# Tuning a minibinder against an acyl-CoA thioesterase

The target is an acyl-CoA thioesterase from Burkholderiales.

Target sequence: MNELTPSLSAEHRIEPGWRFGLTARVRWSDLDGFSHVSHRAHFIWFEDVRNAYLAELGFALVSADVPGPVVREVACSYERSLALDEAVVITARTEWFGRTSFAMNYAIWSRGLVARGSAICVWFHNRASSKTPLPVALCDGMTRDGAIRRIAAGSVSST

Starting binder: GEEKPFKAIVELNGKEYPAKVILTLPSEDRPEYDLRVRFDSIDAEDAEEAFRLVQEVVEEILSQ

Predicted complex (target, then binder):
Amino acid sequence: MNELTPSLSAEHRIEPGWRFGLTARVRWSDLDGFSHVSHRAHFIWFEDVRNAYLAELGFALVSADVPGPVVREVACSYERSLALDEAVVITARTEWFGRTSFAMNYAIWSRGLVARGSAICVWFHNRASSKTPLPVALCDGMTRDGAIRRIAAGSVSST
Amino acid sequence: GEEKPFKAIVELNGKEYPAKVILTLPSEDRPEYDLRVRFDSIDAEDAEEAFRLVQEVVEEILSQ
């Protein structure tokens, strides 16, 4: 469920153009041995917000028999560190999508920008071990969110 | 009829062509769809095929 509100956007100085997000707190388990937030924590937050984003569009990961996102590439760029129990907002949006793949942008906010992230994901049927086309309804939702549709030869499914 | 705009990038011949697409859905008064594609910049040799690629996607959308 989308937890981003106008008051959270104002509190955390979230830039215009982000419409979906989750809240979290820095936990003891998020810290490394130098009391810095581990790189793992950022990627877990990106995964959480991606799953919530897709669920909001009707594509919750509920079974291995249903296609879902598989990450092919991830990146994170850090602006500042976070303290234990600091409140954060993690935002997500789709930048572009193609026939079987999509790219997401993420950001982490705590009274200003903390980090930016991205992922390239493939829509994948785990049981069939194959890429599958993004559902039309998912593409419609990403289009309403302002994502760019990438079109190439063979973009239309065939058997 | 109802207009459904979307942004696209058409990949053709090793190039990327950004475009704005407006699909006008069929209605009682106008049974055919209308498709307008505005490319920011496109090589003349690629224009016809790039439009055809957009049309293929649109026809799949309409078949759903």

All structures and binding effects here are computed, and only experiments could confirm them.

## Step 1: V21A/E60Y

Q: How does V21A/E60Y compare with the starting binder, our first template?

A: Binder Val21, in the second strand, has no steady target contact, while Glu60, in the helix, rests against target Val156. The pair scores far below the template. The model cannot place the variant reliably, and neither mutation can be blamed individually.

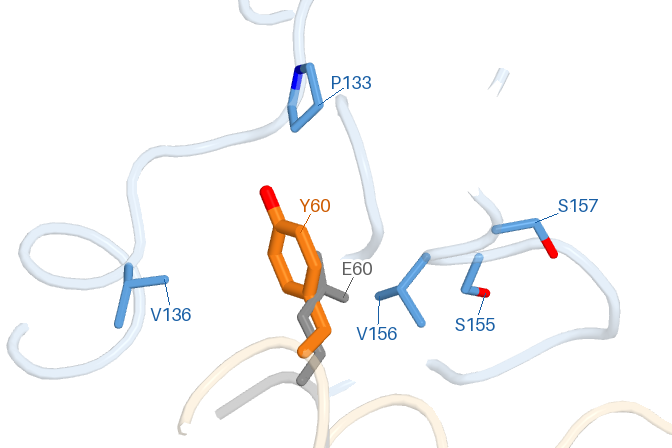
E60Y near target Pro133, Val136 and Ser155 to Ser157, with the old side chain gray, the new one orange and target residues blue. Only one of the repeated predictions is pictured each time, with dashes for its possible hydrogen bonds; only those that persist from model to model count as bonds in the text.

## Step 2: I61G

Q: What does I61G do to the binder's helix?

A: Ile61 only grazes target Arg149. The mutation is predicted to be very harmful, leaving the binding position uncertain. Glycine removes hydrophobic bulk and favors helices poorly, so the cost may lie in the binder's own fold.

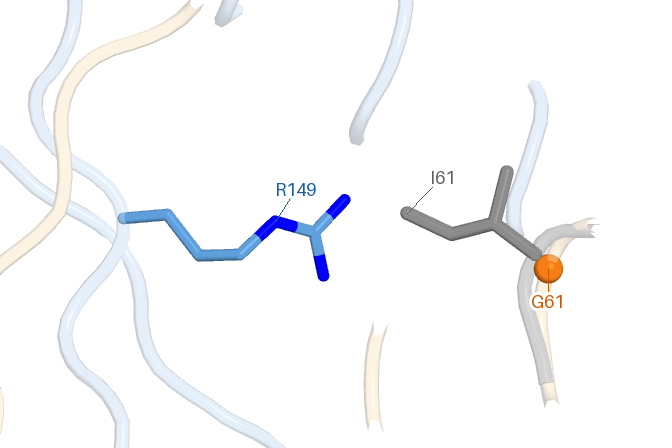
I61G overlaid on the template's pose, beside target Arg149.

## Step 3: R30S/E60Y

Q: What happens when E60Y is paired with R30S?

A: Binder Arg30 sits in a loop without lasting target contact, and Glu60 touches target Val156. This variant scores far below the template, with no dependable docking. It shares Tyr60 with step 1, but neither step tests tyrosine alone.

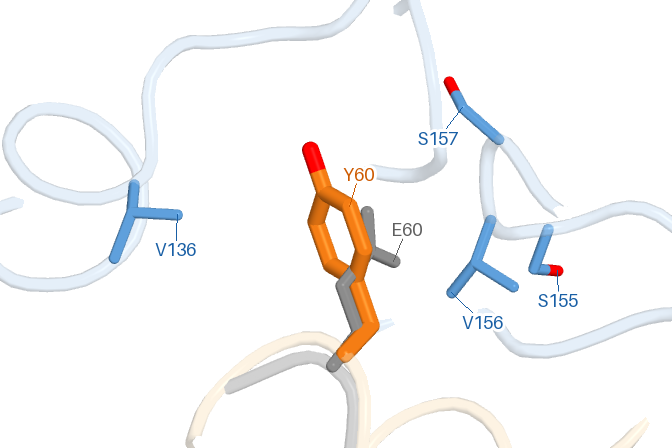
E60Y with target Val136, Ser155, Val156 and Ser157.

## Step 4: I61F

Q: How does an aromatic ring fare at position 61?

A: I61F replaces the helix isoleucine that brushes target Arg149. The variant is predicted to bind more weakly, even though Phe61 reaches target Val136. Together with the glycine result, this suggests that isoleucine's size and shape suit the space.

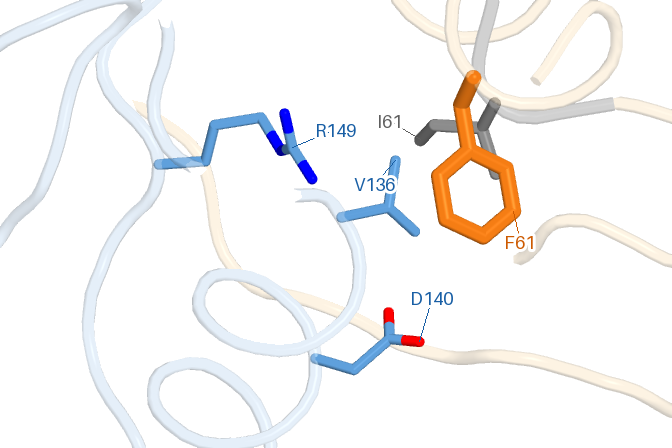
I61F among target Val136, Asp140 and Arg149.

## Step 5: L53K

Q: What does L53K change?

A: Leu53, on the binder's helix, lies against target Ala152 and Ala153. Lysine here scores far below the template and yields no trustworthy complex. The alanines' methyl groups offer nothing to balance a charge, which probably explains the loss.

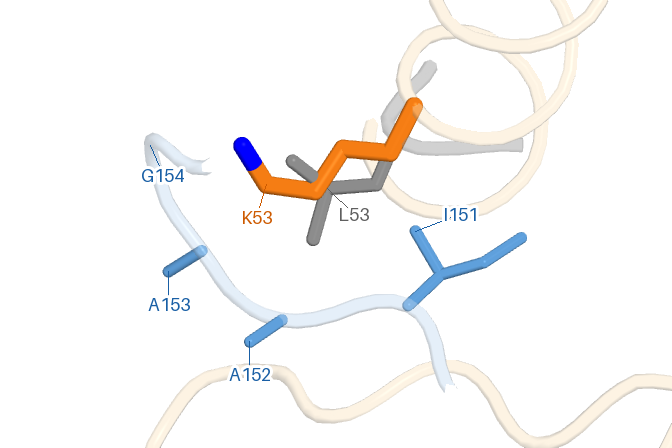
L53K next to target Ile151, Ala152, Ala153 and Gly154.

## Step 6: L53F

Q: And what about L53F?

A: The same leucine, covering target Ala152 and Ala153, becomes aromatic. The change is predicted to be harmless, scoring about level with the template, which keeps its leucine. Phe53 touches both alanines, so nonpolar character seems to matter more here than exact shape.

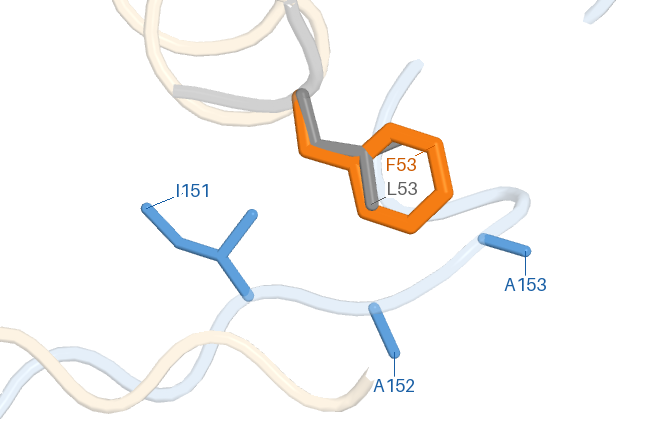
L53F beside target Ile151, Ala152 and Ala153.

## Step 7: K7V/E60Q

Q: How does the binder respond to K7V/E60Q?

A: Lys7, in the first strand, hydrogen bonds to the backbone of target Gly146, leans on Ile148 and pairs backbones with Arg149. Binder Glu60 meets target Val156. The variant is predicted to bind much more weakly, and its placement is unclear. Valine's side chain cannot donate a hydrogen bond, which may contribute, though E60Q could too.

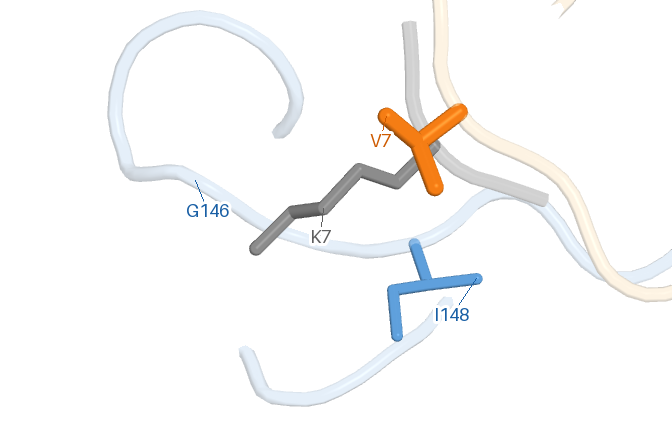
K7V near target Gly146 and Ile148.

## Step 8: E60G

Q: What is the effect of E60G alone?

A: This removes the binder side chain resting on target Val156. The result falls far below the template, without a convincing bound arrangement. Losing that contact and loosening the helix are both plausible causes.

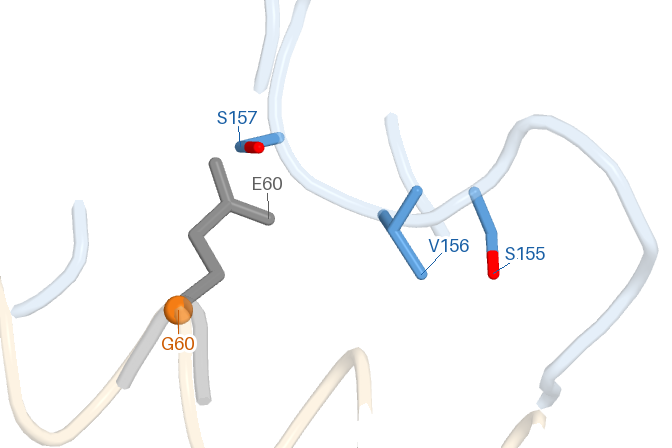
E60G alongside target Ser155, Val156 and Ser157.

## Step 9: A8V

Q: What does A8V do in the first strand?

A: Binder Ala8 lightly touches target Ile148, Arg149 and Ile151. Valine is predicted to be harmful. Val8 settles against Ile151, but binder Lys7 loses its hydrogen bond to target Gly146, and binder Phe6 shifts from target Arg149 to Thr143. The extra bulk may push the strand out of position.

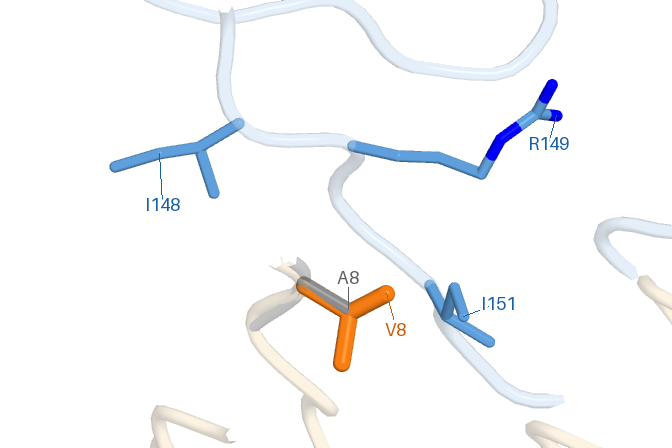
A8V facing target Ile148, Arg149 and Ile151.

## Step 10: A44D

Q: What comes of adding a charge with A44D?

A: Ala44, in the binder's helix, makes no steady contact with the target. The variant scores above the template and replaces it. Asp44 also stays clear of the target, so contacts do not explain the gain. Aspartate often stabilizes the start of a helix, which is one possibility.

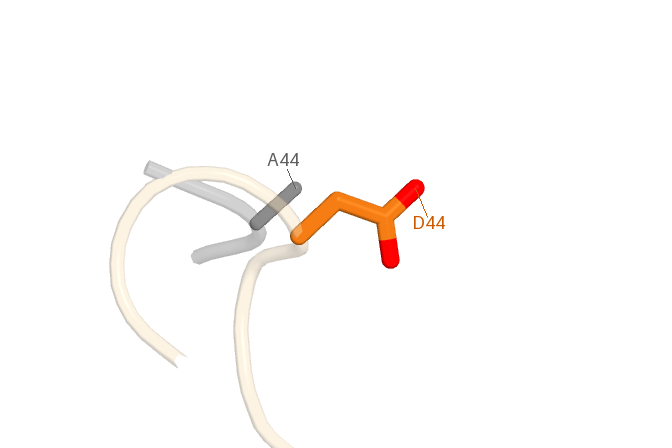
A44D, with no target residue close enough to draw.

## Step 11: K4Y/E60Y

Q: How does K4Y/E60Y fare on the Asp44 template?

A: Here, first-strand Lys4 forms a salt bridge with target Asp140, while binder Glu60 forms one with target Arg99 and touches Val156. The variant is predicted to bind more tightly and becomes the template.

Tyr4 hydrogen bonds to Asp140, and Tyr60 lies against target Val136 and Val156, although binder Glu11 loses touch with target Ala152. Covering the valines with a ring may offset the lost salt bridges, but the credit belongs to the pair. Given steps 1 and 3, Tyr60's effect appears to depend on the surrounding sequence.

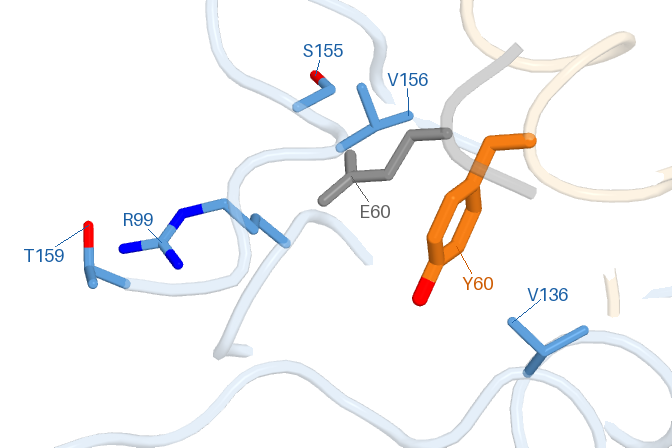
E60Y with target Arg99, Val136, Ser155, Val156 and Thr159.

## Step 12: I9F

Q: What does I9F do at the strand pairing?

A: Binder Ile9 touches target Ile148 and makes backbone hydrogen bonds with Arg149 and Ile151. Phenylalanine scores far below the template, and the model finds no reliable fit. Isoleucine's branched shape favors strands and may fit beside Ile148 in a way a ring cannot.

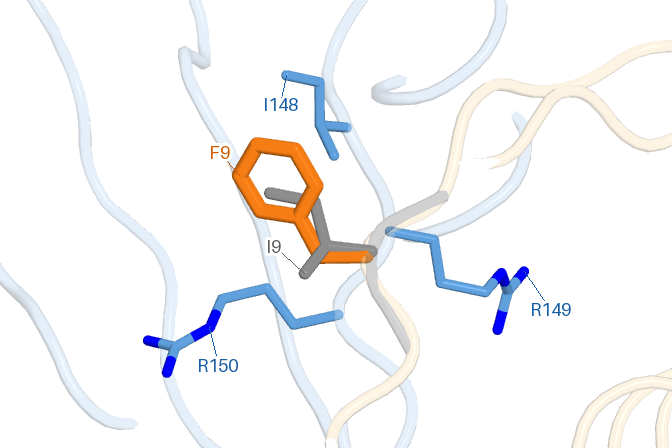
I9F beside target Ile148, Arg149 and Arg150.

## Step 13: I9G/E56M

Q: What follows from I9G/E56M?

A: Binder Ile9 pairs with the target strand and contacts Ile148, while Glu56, in the helix, just brushes target Val156. The combination is predicted to be very harmful, with the docking left unresolved. Flexible glycine probably weakens the strand pairing, though Met56's share is unknown.

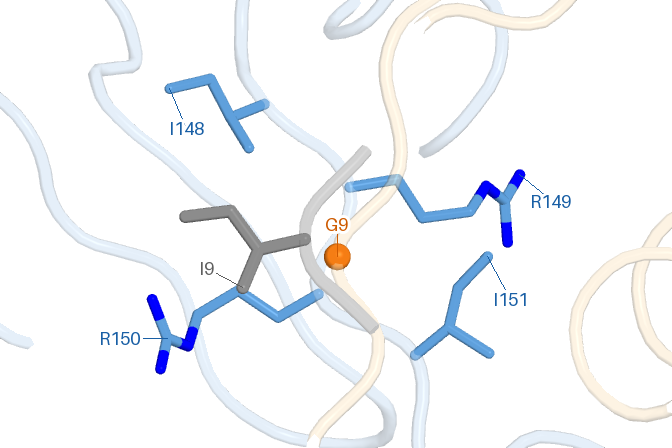
I9G overlaid on the template's pose, with target Ile148, Arg149, Arg150 and Ile151.

## Step 14: V21A/Q55K

Q: How does V21A do in combination with Q55K?

A: Neither Val21 in the binder's second strand nor Gln55 in its helix steadily touches the target. The pair scores above the template and is carried forward.

The new residues make no steady contact either, but binder Tyr4 gains target Thr143 while binder Phe6 leaves target Arg149. A subtle repositioning may be responsible. Ala21, also present in step 1, is evidently tolerated in this setting.

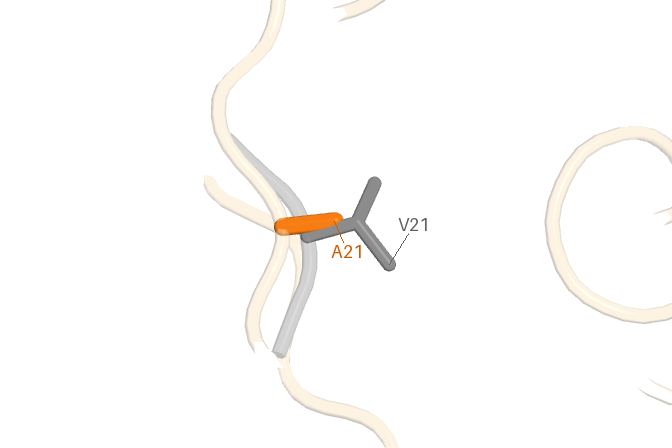
V21A, with no target residue near enough to show.

## Step 15: E11L/E56D

Q: What is the effect of E11L/E56D?

A: Glu11, in the binder's first strand, forms a salt bridge with target Arg150 and pairs backbones with Ile151. Binder Glu56 now rests on target Val156. The variant is predicted to bind much more weakly.

Leu11 keeps the backbone bond and touches Arg150 and Ala152, but cannot form the salt bridge. The shorter Asp56 hardly reaches Val156. Either loss could matter.

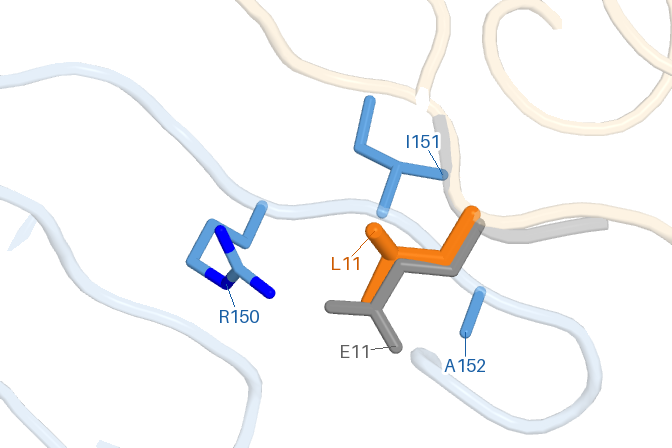
E11L near target Arg150, Ile151 and Ala152.

## Step 16: K7N/Q64L

Q: How does K7N/Q64L compare with the template?

A: Binder Lys7 bonds to the backbones of target Gly146 and Arg149 and touches Ile148, while Gln64, at the binder's tail, meets target Val136. The pair scores far below the template.

Leu64 still touches Val136, and Asn7 retains Ile148 and Arg149, but the Gly146 bond disappears. Lysine's reach may be important, as step 7 also suggests, although neither step isolates it.

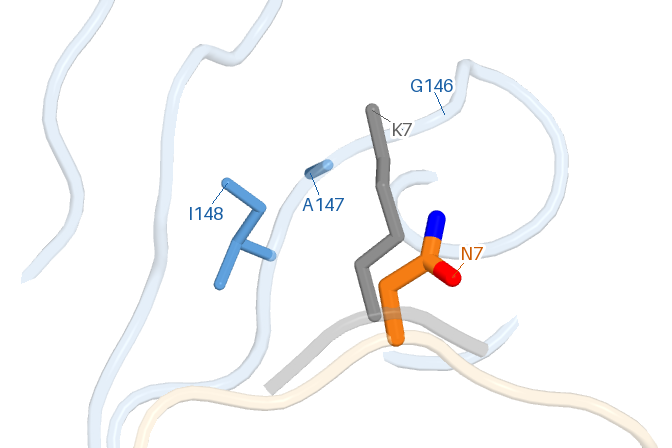
K7N with target Gly146, Ala147 and Ile148.

## What the predictions favor

The best design comes from step 14 and carries K4Y/V21A/A44D/Q55K/E60Y. It scores far above the starting binder, with a confidently modelled interface.

Final binder: GEEYPFKAIVELNGKEYPAKAILTLPSEDRPEYDLRVRFDSIDDEDAEEAFRLVKEVVEYILSQ

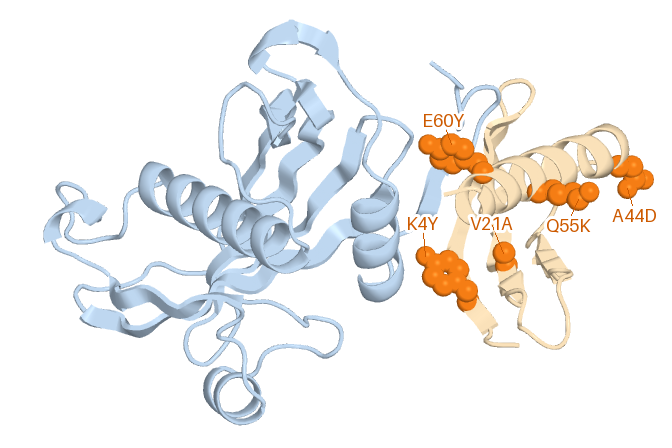
The final complex, with the target pale blue, the binder pale orange and side chains that differ from the start as orange spheres.

The predictions favor a binder strand paired with target Arg149 and Ile151. Along it, they prefer a long hydrogen bond donor, Lys7, for target Gly146, a small Ala8, and a branched Ile9 against target Ile148 and Arg150. The acidic binder residues Glu11 and Glu16 balance Arg150, while Tyr4 meets target Asp140 and Thr143.

The binder's helix covers mostly nonpolar surface. Position 53 suits leucine or phenylalanine over target Ala152 and Ala153, and Val57 lies against target Arg149, Ile151 and Val156. Binder Glu56 and Tyr60 also reach Val156, and Tyr60 and Gln64 touch target Val136. Tyr60 is favored only in designs that also carry Tyr4 and Asp44.

The models argue against lysine at 53, glycine at 60 or 61, and extra bulk at 8, 9 or 61. Variants that give up Lys7 or Glu11 also score poorly, though always alongside another mutation. Positions away from the interface deserve attention too, since Asp44 and the Ala21/Lys55 pair improve predicted binding without steady target contact.